Substitutions in a minibinder designed against endoribonuclease YbeY

Target, YbeY from the Parcubacteria group: MVKVEFTGKRPRGVSPDSVKAWVRRTCREAGERGDLRVDIAVTDDTAIRRLNRTYRGIDRTTDVLSFPYDEGPEFVLTGERGGTRHLGEIVISLPRVKVQARRDGRRVRDEFALMVVHGTLHLLGFDHETESDERRMFSLQQDILMGLGIL

Starting binder, 94 residues: RRPLTREDLERILREAGVDPERLTEYVLRVLLRAANYVVESDNAGQALYALRRQAERLVERNDTPDQRQILESIQRLEALYEREGAAPRERALR

This is the structural model for those sequences.
């Protein structure tokens, strides 16, 4: 079972059930099992640039940031371990998504889905720092998006 | 690699503008656990962000004075981290 906690403005044409389905498909295709939780926060360019500067050391805006959790901050704050593995939080700039969708001739919802899938893969430990890692991550990302009917 | 003591926590809280003497033992125990979580993480800023987000959600679910104090204290620690460019615990441990 996958739980998604969503904050901020959801793009037109994006339902909570759609976001949950995108995360669930990504986790399944990445080989993850069990009960999982992902948090998604939608924000603007100013806020995401501040997060990028503060927590990554890069003073630039971006479309998506991922904050993976090692032990689940909820356990730290409560002393209780739930049955659900909390993967972390994905932060997405809606203005950046809109600009990229328009530039690429793509619907906003499809660009947003790409950000959710990409961000979820990052929470699962995929990266694109080497050419080998990049090929593996983007190949899986492509397969997921095609299976969802986004590409 | 030594865990933070209660004395370490109280010093850090005061630097962030939080008076430890106004906090309950429950709140202090939670904050000590949180501070040690931050110290042991590979990315202190990320850990503080995650703690603040979860503390916000806990207040939304069950708004108590203790939960609000935990959230406020974490917010002040995050602000101190942001101002100094390095984790407050790192500077205080020197």
């Amino acid at each position: 079972m996958v739980k998604v906690e969503f904050t901020g403005k959801r793009p037109r044409g994006v339902s909570p059930d759609s976001v949950k389905a995108w995360v669930r498909r990504t986790c399944r295709e990445a080989g993850e099992r069990g009960d999982l939780r992902v948090d998604i926060a939608v924000t603007d360019d100013t806020a995401i640039r501040r997060l990028n500067r503060t927590y990554r050391g890069i003073d630039r805006t971006t479309d998506v940031l991922s904050f993976p959790y090692d032990e689940g901050p909820e356990f730290v704050l409560t002393g209780e371990r739930g049955g659900t593995r909390h993967l972390g939080e994905i932060v997405i700039s809606l203005p950046r998504v809109k600009v990229q969708a328009r530039r690429d001739g793509r619907r906003v919802r499809d660009e947003f889905a790409l950000m959710v899938v990409h961000g979820t893969l990052h929470l699962l430990g995929f990266d694109h720092e080497t050419e080998s890692d990049e090929r593996r991550m983007f190949s899986l990302q492509q397969d997921i998006l095609m299976g969802l009917g986004i590409l | 690699r030594r865990p933070l003591t209660r004395e370490d926590l109280e010093r850090i809280l005061r630097e962030a503008g939080v008076d430890p003497e106004r906090l309950t033992e429950y709140v202090l125990r939670v904050l000590l656990r949180a501070a040690n979580y931050v110290v042991e993480s590979d990315n202190a800023g990320q850990a503080l962000y995650a703690l603040r987000r979860q503390a916000e959600r806990l207040v939304e679910r069950n708004d108590t004075p203790d939960q609000r104090q935990i959230l406020e204290s974490i917010q002040r620690l995050e602000a101190l981290y942001e101002r100094e460019g390095a984790a407050p615990r790192e500077r205080a441990l020197r």

The site on YbeY combined an acidic strand surface (Glu5, Asp39, Glu89) with two largely nonpolar patches, one around Leu51, Tyr55 and Phe67, the other around Pro73, Val76 and Leu77. Binder helix 3 reached all three regions, flanked by helices 2 and 4. All structures and binding outcomes here were predicted by computer, not measured. Each round altered the best design so far, called the parent.

Round 1. Asparagine in place of Asp63 removed a charge from a binder loop that had no steady contact with YbeY. The variant scored about level with the parent and was not kept. Asparagine made no lasting contact either.

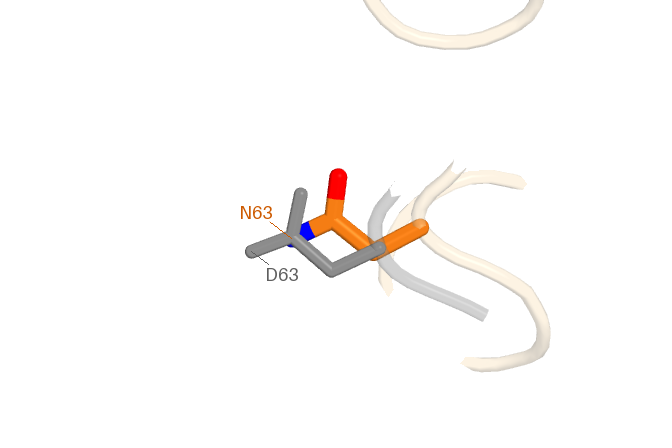
Asparagine (orange) in place of Asp63 (gray), with target residues, otherwise blue, too distant to be drawn. These views use one predicted model apiece and draw its polar contacts as dashes; the text counts only contacts that most of the models share.

Round 2. Phenylalanine was tried in place of Arg53, a helix 3 residue that hydrogen-bonded to target Thr7 and formed a salt bridge with target Glu89. It gave a poorer predicted binder and was dropped. Its placement was uncertain, but a nonpolar ring can supply neither interaction, which probably explained the loss.

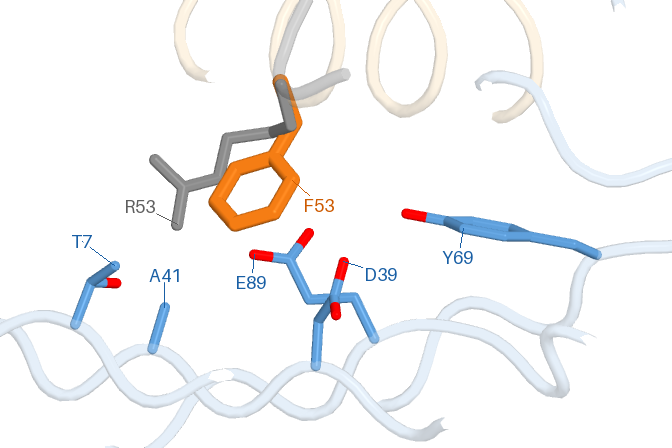
Phenylalanine in place of Arg53, with target Thr7, Asp39 and Glu89.

Round 3. Alanine in place of Val27 shortened a helix 2 side chain that did not engage the target. This design was superior by the score and became the parent. Alanine also stayed out of the interface, so the contacts did not explain the gain.

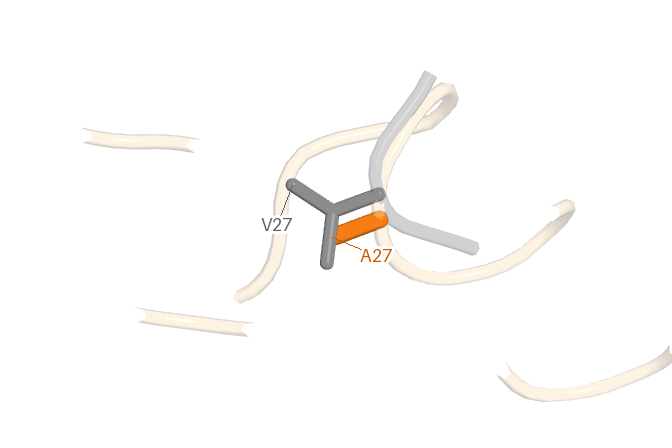
Alanine in place of Val27, with no target residue in range.

Round 4. Arginine in place of Leu93 and leucine in place of Arg94 swapped the binder's last two residues, neither in steady contact with YbeY. Predicted binding hardly changed, and the parent stayed. A few contacts appeared elsewhere, but the tail remained unattached.

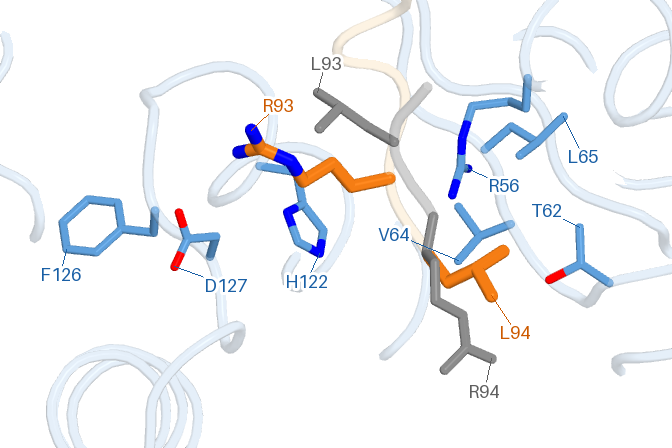
Arginine in place of Leu93 and leucine in place of Arg94, with target Arg56, His122 and Phe126.

Round 5. Histidine was put in place of Arg57, which formed salt bridges from helix 3 to target Glu5, Asp39 and Glu89 but lay near the positive target Arg37. The two designs scored about the same, and arginine stayed. Histidine hydrogen-bonded to target Asp39; that bond and reduced repulsion may have offset the lost salt bridges.

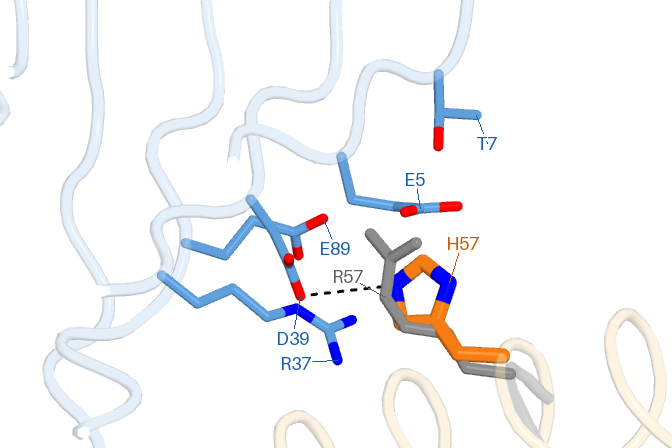
Histidine in place of Arg57, with target Glu5, Arg37, Asp39 and Glu89.

Round 6. Lysine in place of Gln54 added a charge where helix 3 rested against target Tyr69. The variant scored far below the parent and was discarded. No reliable binding arrangement emerged; perhaps the longer, positive side chain was crowded, or repelled by target Arg37.

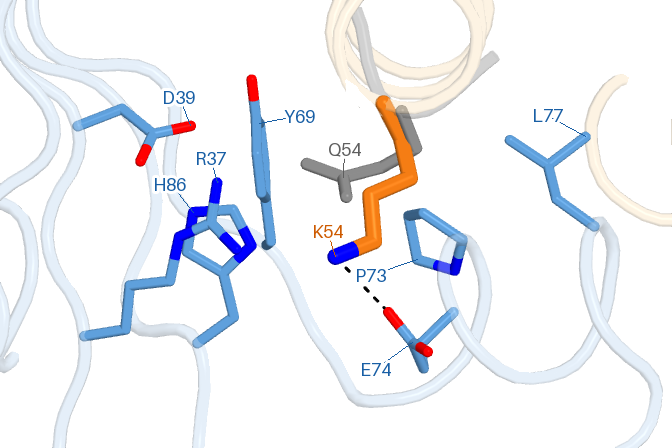
Lysine in place of Gln54, with target Arg37, Asp39, Tyr69 and Pro73.

Round 7. Glycine went in place of Arg89, in the binder's terminal loop and without a regular partner on the target. The result was comparable by the score and was not adopted. Glycine likewise found no partner, suggesting that this position mattered little.

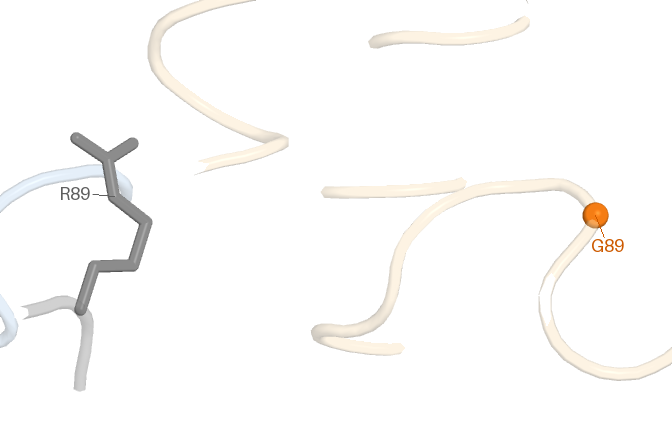
Glycine in place of Arg89, the old binder overlaid on the new pose, with no target residue nearby.

Round 8. Alanine in place of Arg33 came with glycine in place of Gln54. The helix 2 arginine had touched target Val76 and hydrogen-bonded to its backbone, while the glutamine had met target Tyr69. The design was expected to be a stronger binder, and both substitutions were carried forward. Ala33 only grazed target Val76, and Gly54 lightly brushed target Pro73, Glu74 and Leu77. Binder Tyr37 gained a hydrogen bond to the backbone of target Glu71. Less bulk may have let the helices settle better, though neither substitution could be credited alone.

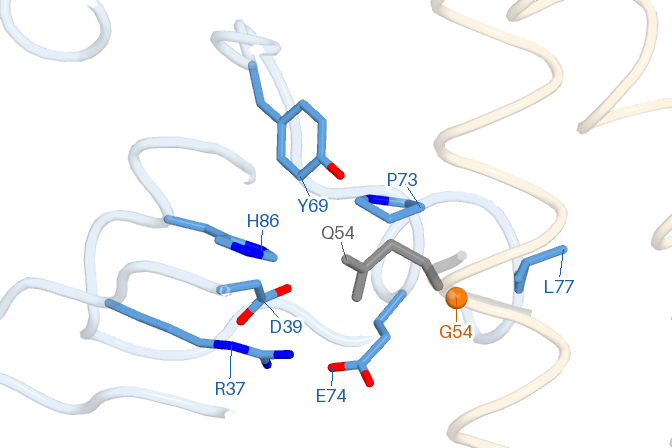
Glycine in place of Gln54, with target Tyr69, Pro73, Glu74 and Leu77.

Round 9. Lysine in place of Arg53 preserved the positive charge facing target Thr7 and Glu89. It was far inferior by the score, so arginine remained. The complex could not be modelled with confidence. Charge alone was apparently insufficient: arginine's longer reach and branched hydrogen-bonding group may have been needed to engage both partners.

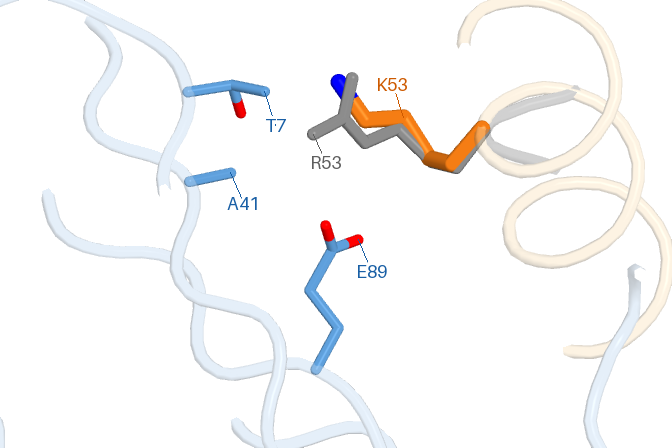
Lysine in place of Arg53, overlaid on the parent's pose, with target Thr7, Ala41 and Glu89.

Round 10. Alanine in place of Gly54 accompanied leucine in place of Arg57. The glycine had skimmed target Pro73, Glu74 and Leu77, and the arginine had paired with target Asp39 and Glu89. A much poorer predicted binder resulted and was set aside. Its docking was unresolved. A nonpolar leucine facing acidic groups was a plausible cause, but crowding by alanine could have contributed.

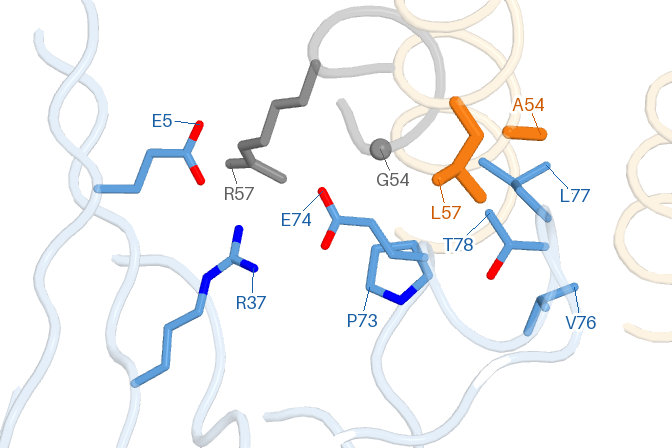
Alanine in place of Gly54 and leucine in place of Arg57, overlaid on the parent's pose, with target Glu5, Arg37, Pro73 and Leu77.

Round 11. Methionine stood in place of Tyr49, which had extended from helix 3 against target Leu51 and Phe67 and hydrogen-bonded to target Glu89. The variant was expected to be a far weaker binder and was rejected. It had no dependable pose, probably because flexible methionine offered neither a flat ring nor a hydroxyl.

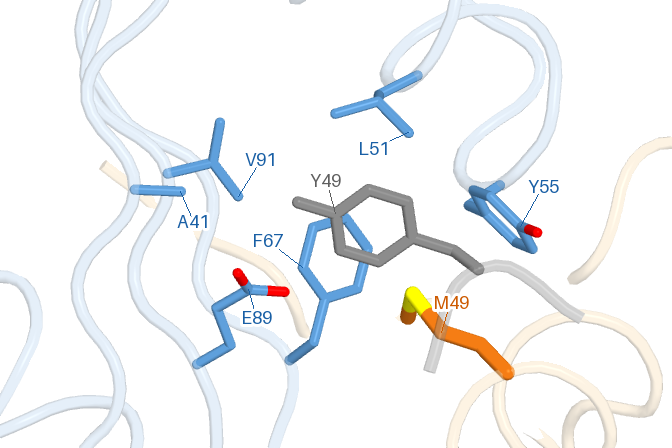
Methionine in place of Tyr49, with target Leu51, Phe67 and Glu89.

Round 12. Threonine in place of Arg57 changed the binder residue salt-bridged to target Asp39 and Glu89. The parent scored far above this variant and was retained. No trustworthy complex was obtained. Although polar, threonine was probably too short to reach target Asp39 as arginine and histidine had.

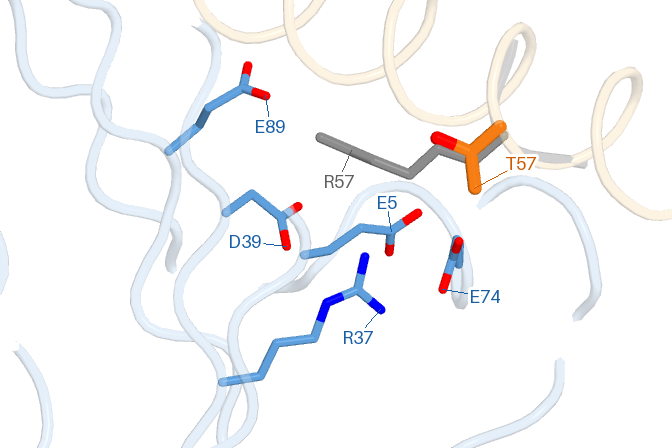
Threonine in place of Arg57, overlaid on the parent's pose, with target Asp39, Glu74 and Glu89.

Round 13. Phenylalanine in place of Ala50 enlarged a helix 3 side chain lying against target Tyr69 and Pro73. The design scored below the parent and was not kept. The ring additionally reached target Phe67, but the binder shifted and its Glu82 lost a salt bridge to target Arg50. The space apparently suited a small residue.

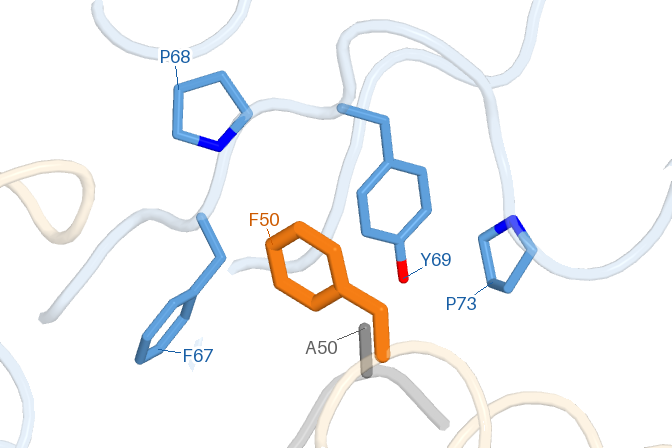
Phenylalanine in place of Ala50, with target Phe67, Tyr69 and Pro73.

Round 14. Glycine in place of Tyr49 removed the side chain that met target Leu51, Phe67 and Glu89. By the score the variant was far inferior, and tyrosine stayed. The binder's position became uncertain. As with methionine, the missing ring and hydroxyl were likely responsible, and glycine may also have loosened the helix.

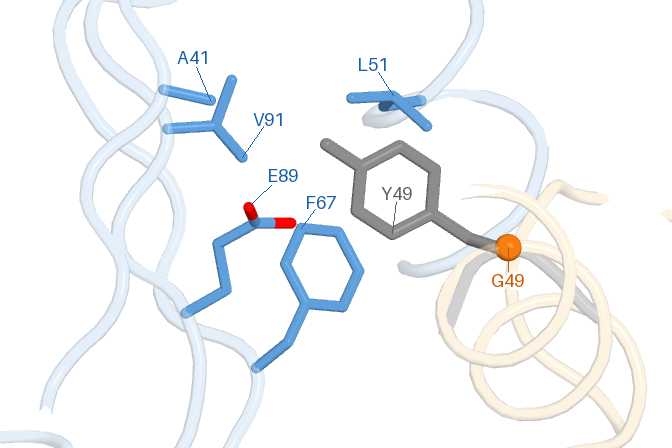
Glycine in place of Tyr49, overlaid on the parent's pose, with target Leu51, Phe67 and Glu89.

Round 15. Lysine in place of Ala50, beside target Tyr69 and Pro73, was combined with histidine in place of Arg57, the partner of target Asp39 and Glu89. The pair scored far below the parent and was dropped. Lys50 hydrogen-bonded to the backbone of target Pro68, and His57 to target Arg37 and Asp39, but the arginine's salt bridges and binder Tyr37's bond to target Glu71 disappeared. Histidine had been tolerated in an earlier parent, so bulk at position 50 was the likelier, though unproven, cause.

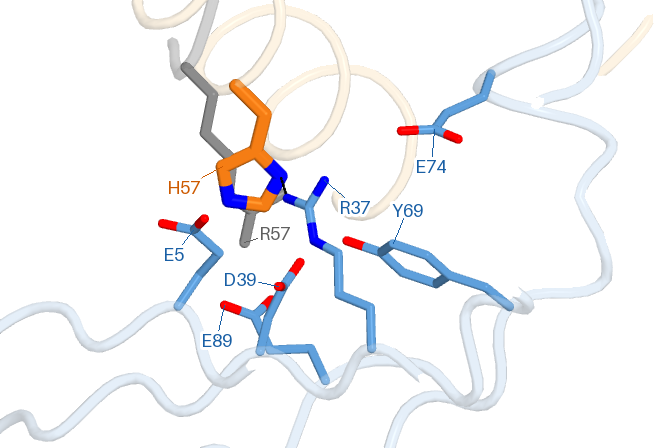
Histidine in place of Arg57, with target Arg37, Asp39 and Glu89.

Round 16. Threonine in place of Val30 introduced a hydroxyl where helix 2 touched target Leu77. This was a better predicted binder and became the parent. Threonine, shaped much like valine, kept the same contact, leaving the gain unexplained.

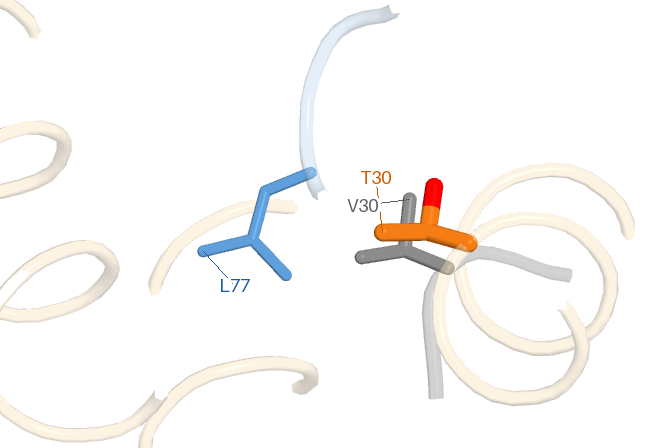
Threonine in place of Val30, with target Leu77.

Round 17. Alanine went in place of Gln46, a helix 3 residue that touched target Phe67 and hydrogen-bonded to target Arg56 and the backbone of target Pro68. The variant scored above the parent and replaced it. Alanine nestled against target Tyr55 and Phe67, and binder Asn43 gained packing and a hydrogen bond to the Tyr55 backbone, although binder Tyr49 and Glu78 lost contact with that tyrosine. A compact, helix-favoring residue against the aromatic rings may have outweighed the lost bonds.

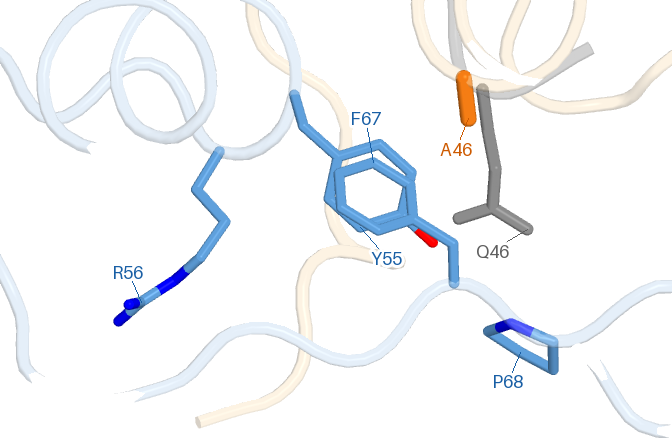
Alanine in place of Gln46, with target Tyr55, Arg56, Phe67 and Pro68.

Round 18. Threonine in place of Arg94 altered the binder's last residue, which had no persistent target contact. Expected binding was essentially unchanged, and the parent stood. Threonine also remained free of the target.

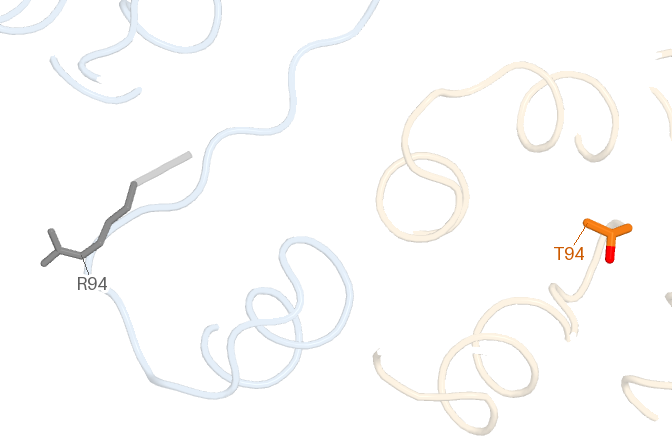
Threonine in place of Arg94, the old binder overlaid on the new pose, with no target residue nearby.

The best design came from round 17 and carried Ala27, Thr30, Ala33, Ala46 and Gly54. It was a far better predicted binder than the start, with a confidently modelled interface.

Final binder: RRPLTREDLERILREAGVDPERLTEYALRTLLAAANYVVESDNAGAALYALRRGAERLVERNDTPDQRQILESIQRLEALYEREGAAPRERALR

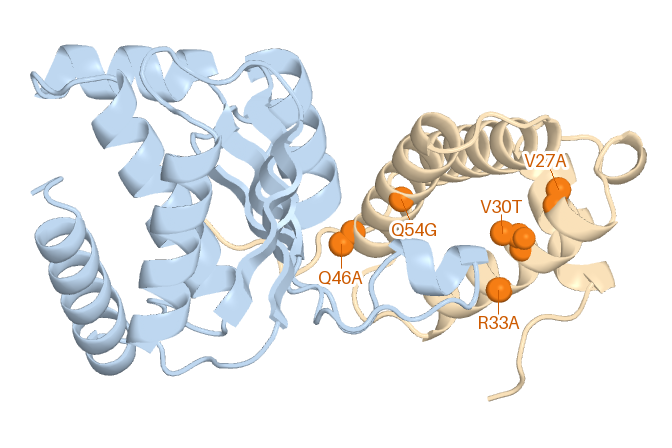
The final complex, with the target pale blue, the binder pale orange and the substituted side chains as orange spheres.

Against this target, the predictions favored an interface carried by binder helix 3, with Tyr49, Arg53 and Arg57 converging on target Glu89. They preferred tyrosine's ring and hydroxyl at binder position 49, arginine specifically at 53, and at 57 a polar side chain able to reach target Asp39. Around these anchors they favored small binder residues: alanine at 46 and 50, and glycine at 54 together with alanine at 33. Binder Thr30, Tyr37, Leu51 and Leu58 covered the target's Val76 and Leu77 patch, and binder Ala27 helped without steady contact. The predictions argued against bulk at 50, lysine at 53 or 54, and short or, less certainly, nonpolar residues at 57, and were indifferent to the loop and tail substitutions tried.